Client: The target is an acetyltransferase from Alphaproteobacteria, possibly one domain of a longer protein, and the binder is a nanobody.

Target sequence: MTTTDSGLAVHRESPLGDDLVLLFQRHTADMHADTPPESIHMMPREALVAPGIDFFVLRDHGRPVAMGAIKRIDDSHAEIKSMHVLTEERGHGHSRRLLDAVIGHARAAGYQRISLETGPQPIFAAARGLYHRAGFAECGPFEGYEADPFSVFMTLQLTS

Starting nanobody sequence: QVQLQESGGGLVQPGGSLRLSCAASGSINSNYNLGWYRQAPGKQREQVATIVWEGVAAYADSVKGRFTISRDNAKNTVYLQMNSLKPEDTAVYYCNALREFALGEGLTSWGQGTQVTVSS

Structure prediction before any mutation:
């Protein structure tokens, strides 16, 4: 319901903040699971600064514990990208808090639909469950994507 | 998963240039982050450059100003232009495609690598 748990807050922020390095390193490491961690650079955070991208951080008493972004496809449609919750912070409902905040922002910004890509593989089952419980449904590919047996596309209609 | 094939490696003198190409066997969508990594003998694989669909690139400090990554989305190809090459750039260079999912791990694909040797 509320983001007013003492010390827990989701805010729109610049991805370039110095205290966000750990989140981006962990996000990059998760995406390169077959590469030794010491060999991984951060993803280019600058890619998230572009017009049409809104970046969000969940902070616990000021400490960043989760992040996510939405990227504009057009005036009515956006895509969720770059969501990550620090492993040691999982199990506290942070993914749902962040997702709800992102959905709320998308609705307030006038988007009619938000979509995402995930995978059918067992390691993504928790993510698919999260999206289903938030009201997302499977859909066909959007915005230049193609059908792919290794991808699941999901969408949520916003009543705005 | 996409399959990746590098080309363009070879032997070059210090100060010389090479252009690496990496062709993908399949369509690369906007959730693919493409990149070049390298591994010198006895060393860990390191990121050299990465580029997102929109063309925003990032570089390792050791190659900034000398290397340029670019992508041709219509041809499903990523390039690495390497100028002012130094002996310490000698390595096997690997193309990488990372398909980013909204939450959790993405999917990665690696090429087989192409050797770049910089020596007098």
């Amino acid at each position: 319901m509320t983001t007013t748990d003492s010390g827990l807050a989701v805010h729109r922020e610049s991805p370039l903040g110095d205290d966000l390095v750990l989140l981006f390193q962990r996000h990059t490491a998760d995406m390169h699971a077959d590469t030794p961690p010491e060999s991984i650079h951060m993803m280019p955070r600058e890619a998230l600064v572009a017009p049409g991208i809104d970046f969000f951080v969940l902070r616990d008493h000021g400490r960043p514990v989760a992040m996510g972004a939405i990227k504009r496809i057009d005036d009515s449609h956006a895509e969720i990208k770059s969501m990550h919750v620090l492993t040691e912070e999982r199990g506290h409902g942070h993914s749902r808090r962040l997702l709800d905040a992102v959905i709320g922002h998308a609705r307030a910004a006038g988007y009619q639909r938000i979509s995402l890509e995930t995978g059918p593989q067992p390691i993504f089952a928790a993510a698919r469950g999260l999206y289903h419980r938030a009201g997302f449904a499977e859909c066909g590919p959007f915005e230049g994507y193609e059908a792919d047996p290794f991808s699941v596309f999901m969408t949520l209609q916003l009543t705005s | 998963q996409v399959q990746l094939q590098e080309s363009g490696g070879g032997l070059v003198q210090p100060g010389g240039s090479l252009r690496l190409s990496c062709a993908a066997s399949g369509s690369i969508n906007s959730n693919y982050n493409l990149g070049w990594y390298r591994q010198a003998p006895g060393k860990q694989r390191e990121q050299v450059a990465t580029i997102v669909w929109e063309g925003v690139a990032a570089y390792a400090d050791s190659v900034k100003g000398r290397f340029t990554i670019s992508r041709d989305n219509a041809k499903n190809t990523v390039y690495l232009q390497m100028n002012s090459l130094k002996p310490e750039d000698t390595a096997v260079y690997y193309c990488n495609a990372l398909r980013e999912f909204a939450l959790g791990e993405g999917l990665t694909s690696w090429g087989q690598g192409t050797q770049v040797t910089v020596s007098s």

Structures and outcomes alike are computed: each verdict is a predicted change in binding, and nothing here is measured. Trial 1 is T50→D/V56→D, both in CDR2. In the parent, T50 sits against the target's P44, and V56 against its E46 and A47. How does the pair do?

Consultant: It ranks worse, so the parent stays. The model finds no placement it can trust for either aspartate. One likely factor is charge: D56 would bring a negative group towards the target's own acid, E46. The swaps come together, so the blame can't be divided.

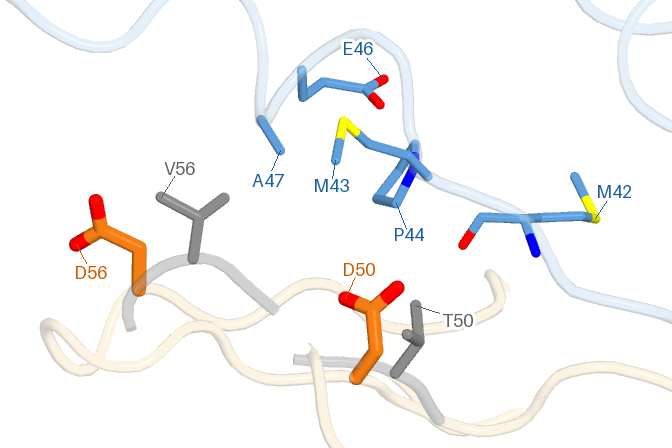
T50→D/V56→D, with the old side chains in gray, the new ones in orange and the target's M42, M43, P44, E46 and A47 in blue. Here and below, any dashes link polar atoms that lie close in one sampled model; the text follows the consensus of the predictions, so the two can differ.

Client: Trial 2 is S30→W/L98→W/A102→K. S30, in CDR1, hydrogen-bonds to the target's Y145. In CDR3, L98 lies against M31 and H32, while A102 touches I80 and pairs backbone to backbone with M83 and E117.

Consultant: The predicted effect is neutral, and the parent stays. The binder shifts on the target. W30 now rests on K71 and I73 and hydrogen-bonds to the backbone of E143; W98 moves to H41 and M43; K102 meets F124 but sits near R90, another positive charge. Meanwhile, binder R99 loses its salt bridge with D148, and L103 loses M83 and A127. Gains and losses plausibly offset each other.

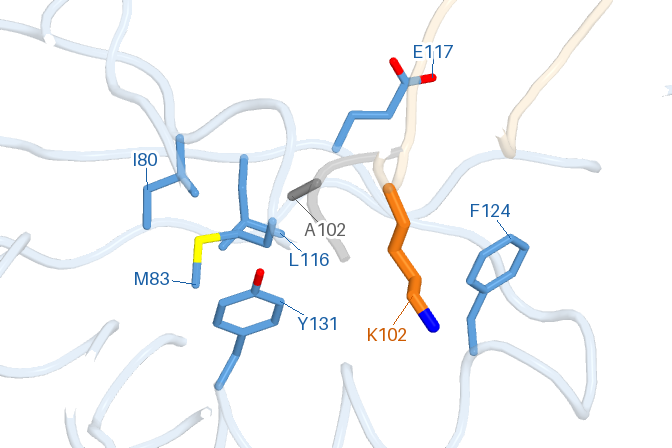
A102→K beside the target's I80, M83, L116, E117, F124 and Y131.

Client: Trial 3 is R99→Y/E105→L, both in CDR3. R99 forms salt bridges with the target's E117 and D148 and hydrogen-bonds to S151. E105 lies against D30.

Consultant: This pair is inferior by the score, and the parent is kept. Again the model offers no reliable placement for the new side chains. Tyrosine carries no positive charge to pair with E117 and D148, which probably hurts, though the share due to E105→L is unknown.

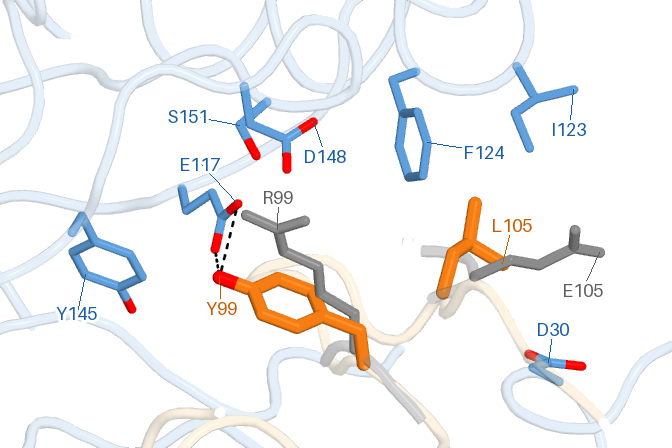
R99→Y/E105→L near the target's D30, E117, I123, F124, Y145, D148 and S151.

Client: Trial 4 is L98→M/G104→N, in CDR3 again. L98 contacts the target's M31 and H32; G104 only grazes M83.

Consultant: The change is predicted to be harmless but no gain, so the parent stays. M98 keeps both of the leucine's contacts. N104 looks busy: it pairs with M83 through the backbone, and its side chain hydrogen-bonds to H84, R90 and the backbone of V85. Binder A102 loses I80. The contacts don't explain why so many new hydrogen bonds bring no predicted benefit.

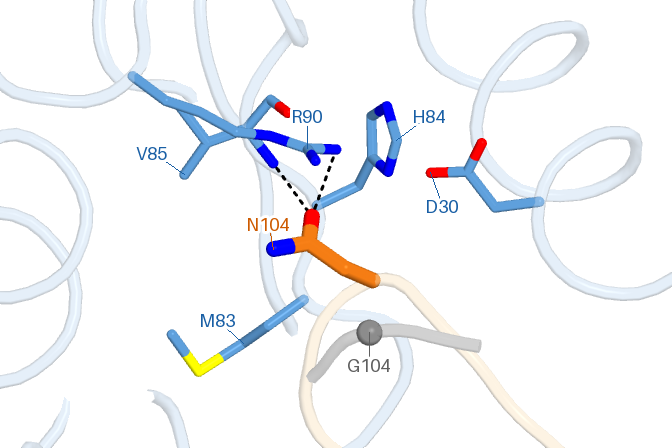
G104→N with the target's D30, M83, H84, V85 and R90.

Client: Trial 5 is a single swap in CDR2, V56→M. The valine touches the target's E46 and A47.

Consultant: It ranks level with the parent, which is retained. M56 holds E46 and A47 and adds P44. Elsewhere, binder Q47 gains a backbone pairing with S39, while E100 loses a hydrogen bond to the backbone of S82. One nonpolar side chain replaces another, which may be why so little changes.

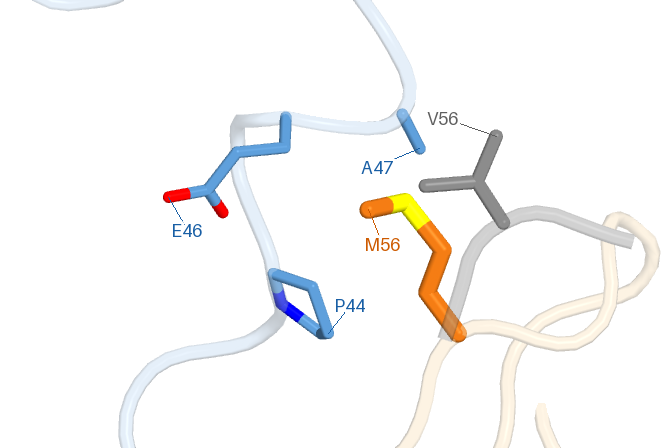
V56→M against the target's P44, E46 and A47.

Client: Trial 6 is F101→N/G104→D, in CDR3. F101 lies against the target's E117, T118, G119 and F124, and G104 skims M83.

Consultant: No real difference is predicted, and the parent stays. N101 keeps only T118 and F124. D104 forms a salt bridge with R90, pairs with M83 through the backbone and hydrogen-bonds to the backbone of V85. The binder also shifts, costing R99 its contacts with D148 and S151. The new charge pair may be paying for what is lost elsewhere.

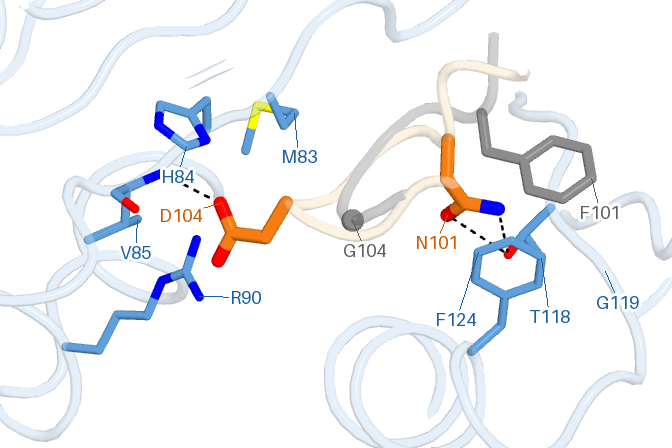
F101→N/G104→D with the target's M83, H84, V85, R90, T118, G119 and F124.

Client: Trial 7 is F101→L/L107→Y. F101 has the contacts just described, and L107, later in CDR3, lightly touches the target's Q121 and F150.

Consultant: The score barely moves, so the parent is unchanged. L101 keeps E117, T118 and F124 but gives up G119. Y107 gains more: hydrogen bonds to Q121 and to the backbone of F150, plus contact with F124. A102 loses I80. A smaller side chain at 101 may cancel the benefit of a larger one at 107.

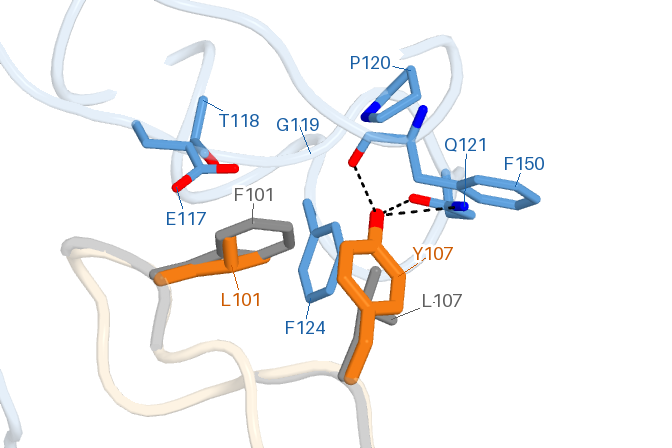
F101→L/L107→Y near the target's E117, T118, G119, P120, Q121, F124 and F150.

Client: Trial 8 returns to CDR1 with S30→R. The serine hydrogen-bonds to the target's Y145.

Consultant: This one ranks better, and R30 is carried forward into the new parent. Yet the arginine only brushes G144 and Y145, and the serine's hydrogen bond is gone. Elsewhere, Q44 reaches P36, Q47 pairs with the backbone of S39, and N96 hydrogen-bonds to H32, while E100 loses the backbone of S82. The direct contacts of R30 don't account for the gain.

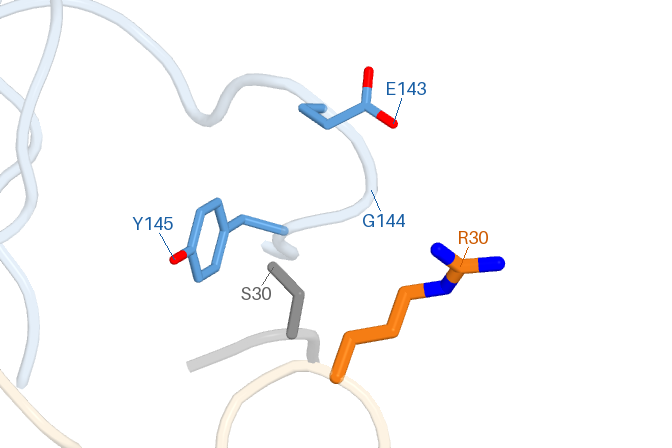
S30→R beside the target's E143, G144 and Y145.

Client: Trial 9 is F101→Y/T108→E. F101 still lies against the target's E117, T118, G119 and F124. T108, at the end of CDR3, lightly touches M31 and H32.

Consultant: The pair is predicted to bind better, and both swaps join the parent. Y101 keeps all four contacts and adds a hydrogen bond to the backbone of F150. E108 hydrogen-bonds to H32, although it sits close to D34, a like charge. Tyrosine keeps the aromatic ring and adds a polar group, which may help; no trial separates it from E108.

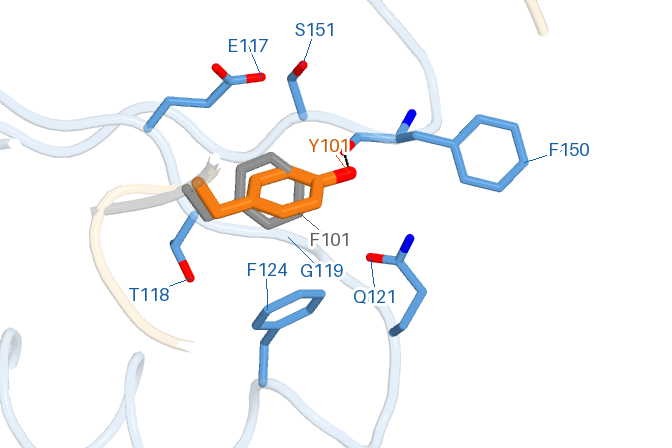
F101→Y with the target's E117, T118, G119, Q121, F124, F150 and S151.

Client: Trial 10 is L107→W alone. In this parent, L107 rests on the target's F150.

Consultant: It ranks worse, so L107 stays. W107 only grazes M31 and Q121, and the contact with F150 disappears. N31 gains hydrogen bonds to K81 and Y145, and L103 gains A127, but these don't rescue the score. A large aromatic side chain that finds no firm contact is a plausible cause.

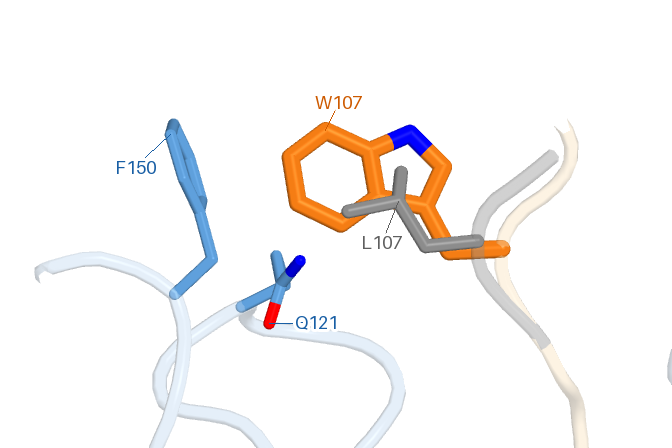
L107→W near the target's Q121 and F150.

Client: Trial 11 is L107→W/E108→D, on the same parent. L107 touches the target's F150; E108 hydrogen-bonds to H32, close to D34.

Consultant: The predicted effect is strongly negative, and the parent stays. W107 turns to I123 and F124, and D108 keeps the hydrogen bond to H32 and the nearness to D34. N31 and E100 gain hydrogen bonds, but T50 loses P44, E105 loses I123 and G106 loses its backbone pairing with M31. Those scattered losses may contribute; the local contacts don't explain so large a drop.

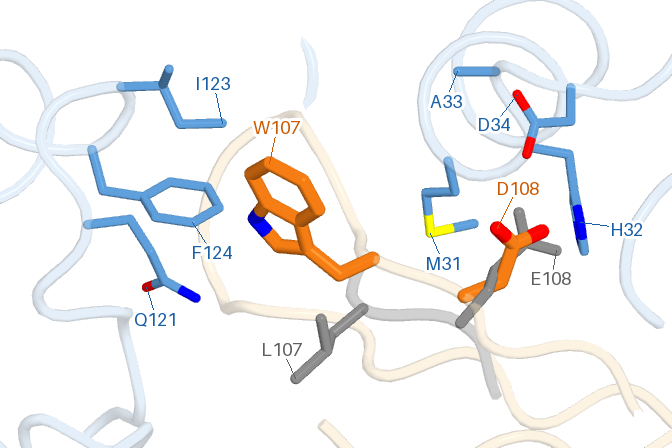
L107→W/E108→D with the target's M31, H32, A33, D34, Q121, I123 and F124.

Client: Trial 12 is T50→I/E108→D. T50 sits on the target's P44, and E108 is as before.

Consultant: This is predicted to be harmful, by a wide margin, and the parent is kept. I50 merely grazes M42, and A58 also leaves P44 for M42. D108 keeps H32 and is no longer crowded by D34. E105 loses I123, and Q47 loses its pairing with S39. Weaker contact with P44 may be part of the cost, but neither swap is isolated.

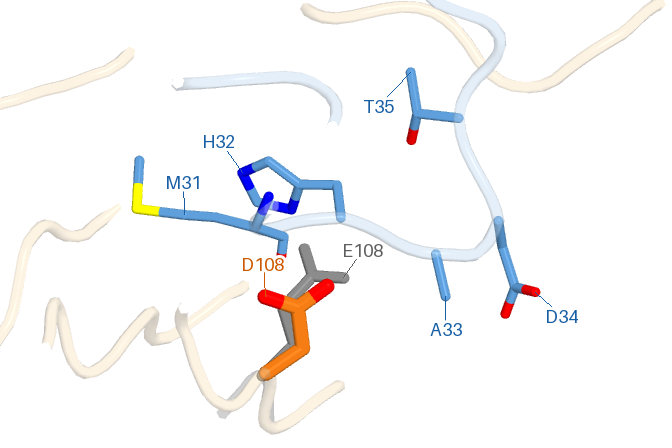
E108→D near the target's M31, H32, A33, D34 and T35.

Client: Trial 13 is Y32→T/L98→M/L107→W. Y32, in CDR1, has no lasting contact with the target. L98 touches the target's M31 and H32, and L107 touches F150.

Consultant: The triple is superior by the score, and all three swaps are carried forward. T32 still makes no lasting contact. M98 keeps M31 and H32 and adds M43; W107 lightly touches M31, Q121, F124 and F150. In CDR1, S27 reaches D148 and F150, and N29 hydrogen-bonds to E117. The longer reach of methionine may help, but the credit belongs to the set.

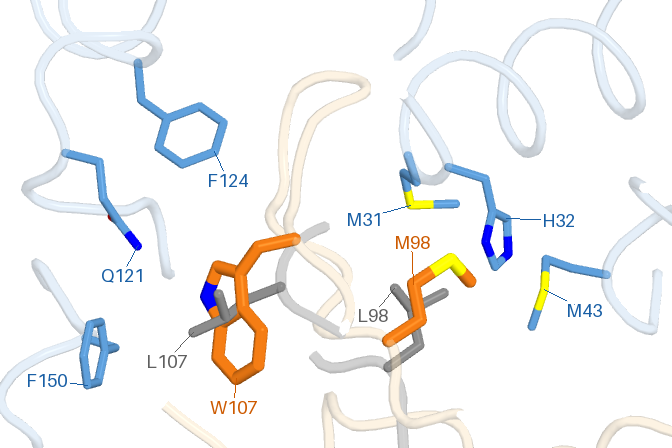
L98→M/L107→W with the target's M31, H32, M43, Q121, F124 and F150.

Client: Trial 14 is N29→Y, in CDR1. The asparagine hydrogen-bonds to the target's E117 and lies against Y145.

Consultant: It ranks far worse, and N29 stays. Y29 keeps Y145, adds E146 and hydrogen-bonds to D148, but E117 is lost. Its neighbours suffer too: S27 loses F150, and R30 loses Y145 and the backbone of E143. The bulk of tyrosine probably disturbs this tightly shared patch.

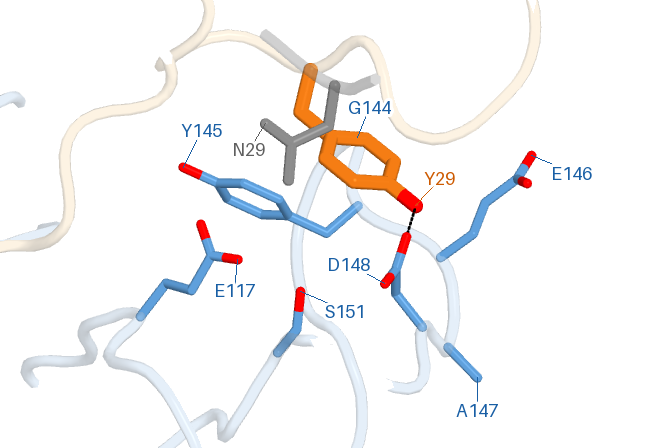
N29→Y beside the target's E117, G144, Y145, E146, A147, D148 and S151.

Client: Trial 15 is N29→F/A58→P/M98→L. N29 has the contacts just given, A58 in CDR2 touches the target's P44, and M98 touches M31, H32 and M43.

Consultant: The prediction is much worse binding, so none is adopted. F29 and P58 hold no lasting contact, and L98 keeps only M31. Binder W53 picks up the target's L48, I53 and K81, but S27 loses D148 and F150, and Q1 loses F150. Phenylalanine's side chain can't replace asparagine's hydrogen bond, a likely part of the loss.

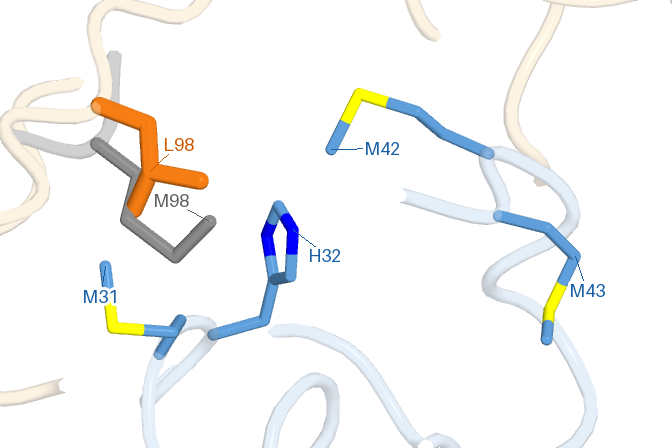
M98→L near the target's M31, H32, M42 and M43.

Client: Trial 16 is T50→I/E108→D, now on the parent with T32, M98 and W107. T50 touches the target's P44; E108 hydrogen-bonds to H32 and T35, close to D34.

Consultant: Here the pair ranks better, and both swaps enter the parent. I50 lightly touches M42, M43 and P44. D108 keeps H32, gives up T35 and moves clear of D34. That relief of like charge can't be the whole story, since it also appears in trial 12, where the same pair fares far worse. The surrounding residues seem to matter, but the contacts don't show how.

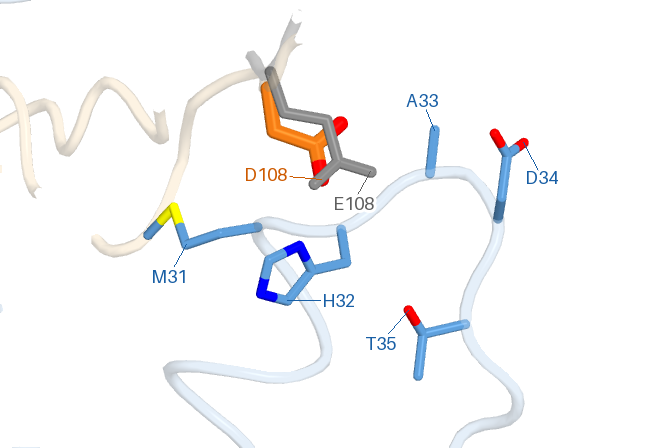
E108→D with the target's M31, H32, A33, D34 and T35.

Client: Trial 17 is N31→A/Y59→T/R99→S. N31, in CDR1, hydrogen-bonds to the target's K81, E117 and Y145. Y59, in CDR2, grazes M42. R99 has its salt bridges with E117 and D148 and a hydrogen bond to S151.

Consultant: The triple is predicted to bind far worse, and the parent stands. The model gives no dependable placement for the new residues. Alanine's side chain can't hydrogen-bond and serine carries no charge, so losing those polar contacts is a likely cause, though the shares are unknown.

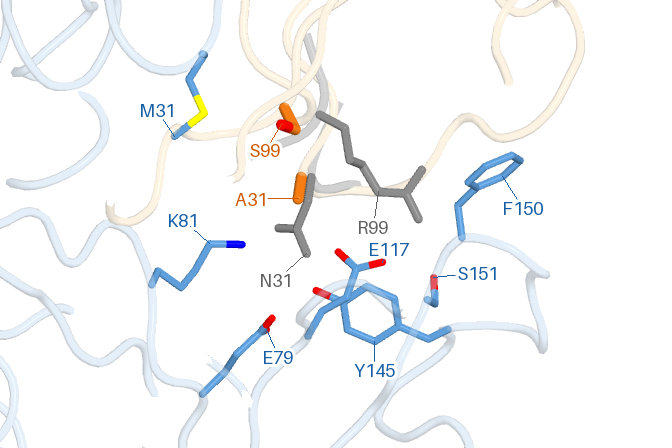
N31→A/R99→S, laid onto the earlier design's pose, with the target's M31, E79, K81, E117, Y145, F150 and S151.

Client: Which design is the overall best?

Consultant: The one from trial 16, predicted to bind far better than the start. It carries S30→R, Y32→T, T50→I, L98→M, F101→Y, L107→W and T108→D.

Final nanobody sequence: QVQLQESGGGLVQPGGSLRLSCAASGSINRNTNLGWYRQAPGKQREQVAIIVWEGVAAYADSVKGRFTISRDNAKNTVYLQMNSLKPEDTAVYYCNAMREYALGEGWDSWGQGTQVTVSS

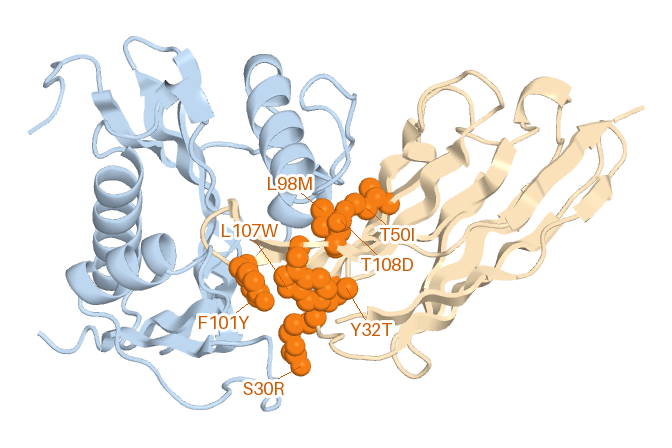
The whole final complex, with the target in pale blue, the binder in pale orange and the side chains that differ from the start as orange spheres.

Client: So what does this target want from a binder?

Consultant: The predictions favor a polar, charge-matched CDR1 and CDR3 around the target's E117, Y145 and D148. Keep R99, whose positive charge pairs with E117 and D148; both trials that remove it rank worse, though always with other swaps. Keep N29: tyrosine alone is far worse, and phenylalanine fails in company. N31 looks valuable for its hydrogen bonds, but is tested only within a triple. Arginine at 30 is favored on its own evidence, even if its contacts don't say why.

In the middle of CDR3, position 101 suits an aromatic side chain against T118, G119 and F124, with tyrosine favored as part of a pair. Position 98 wants a flexible nonpolar side chain for M31 and H32; methionine is at least tolerated. An acid at 108 can hydrogen-bond to H32, but aspartate's value depends on the rest of the design. So does tryptophan at 107, which is worse alone yet part of a winning triple.

In CDR2, keep position 56 nonpolar against E46 and A47: valine and methionine rank alike. Avoid acids at 50 and 56 together. Isoleucine at 50 has lost and won in different settings, so retest such swaps whenever the parent changes. Finally, don't count contacts as proof: at 104, asparagine and aspartate both add plenty, and neither pair that includes them improves the prediction.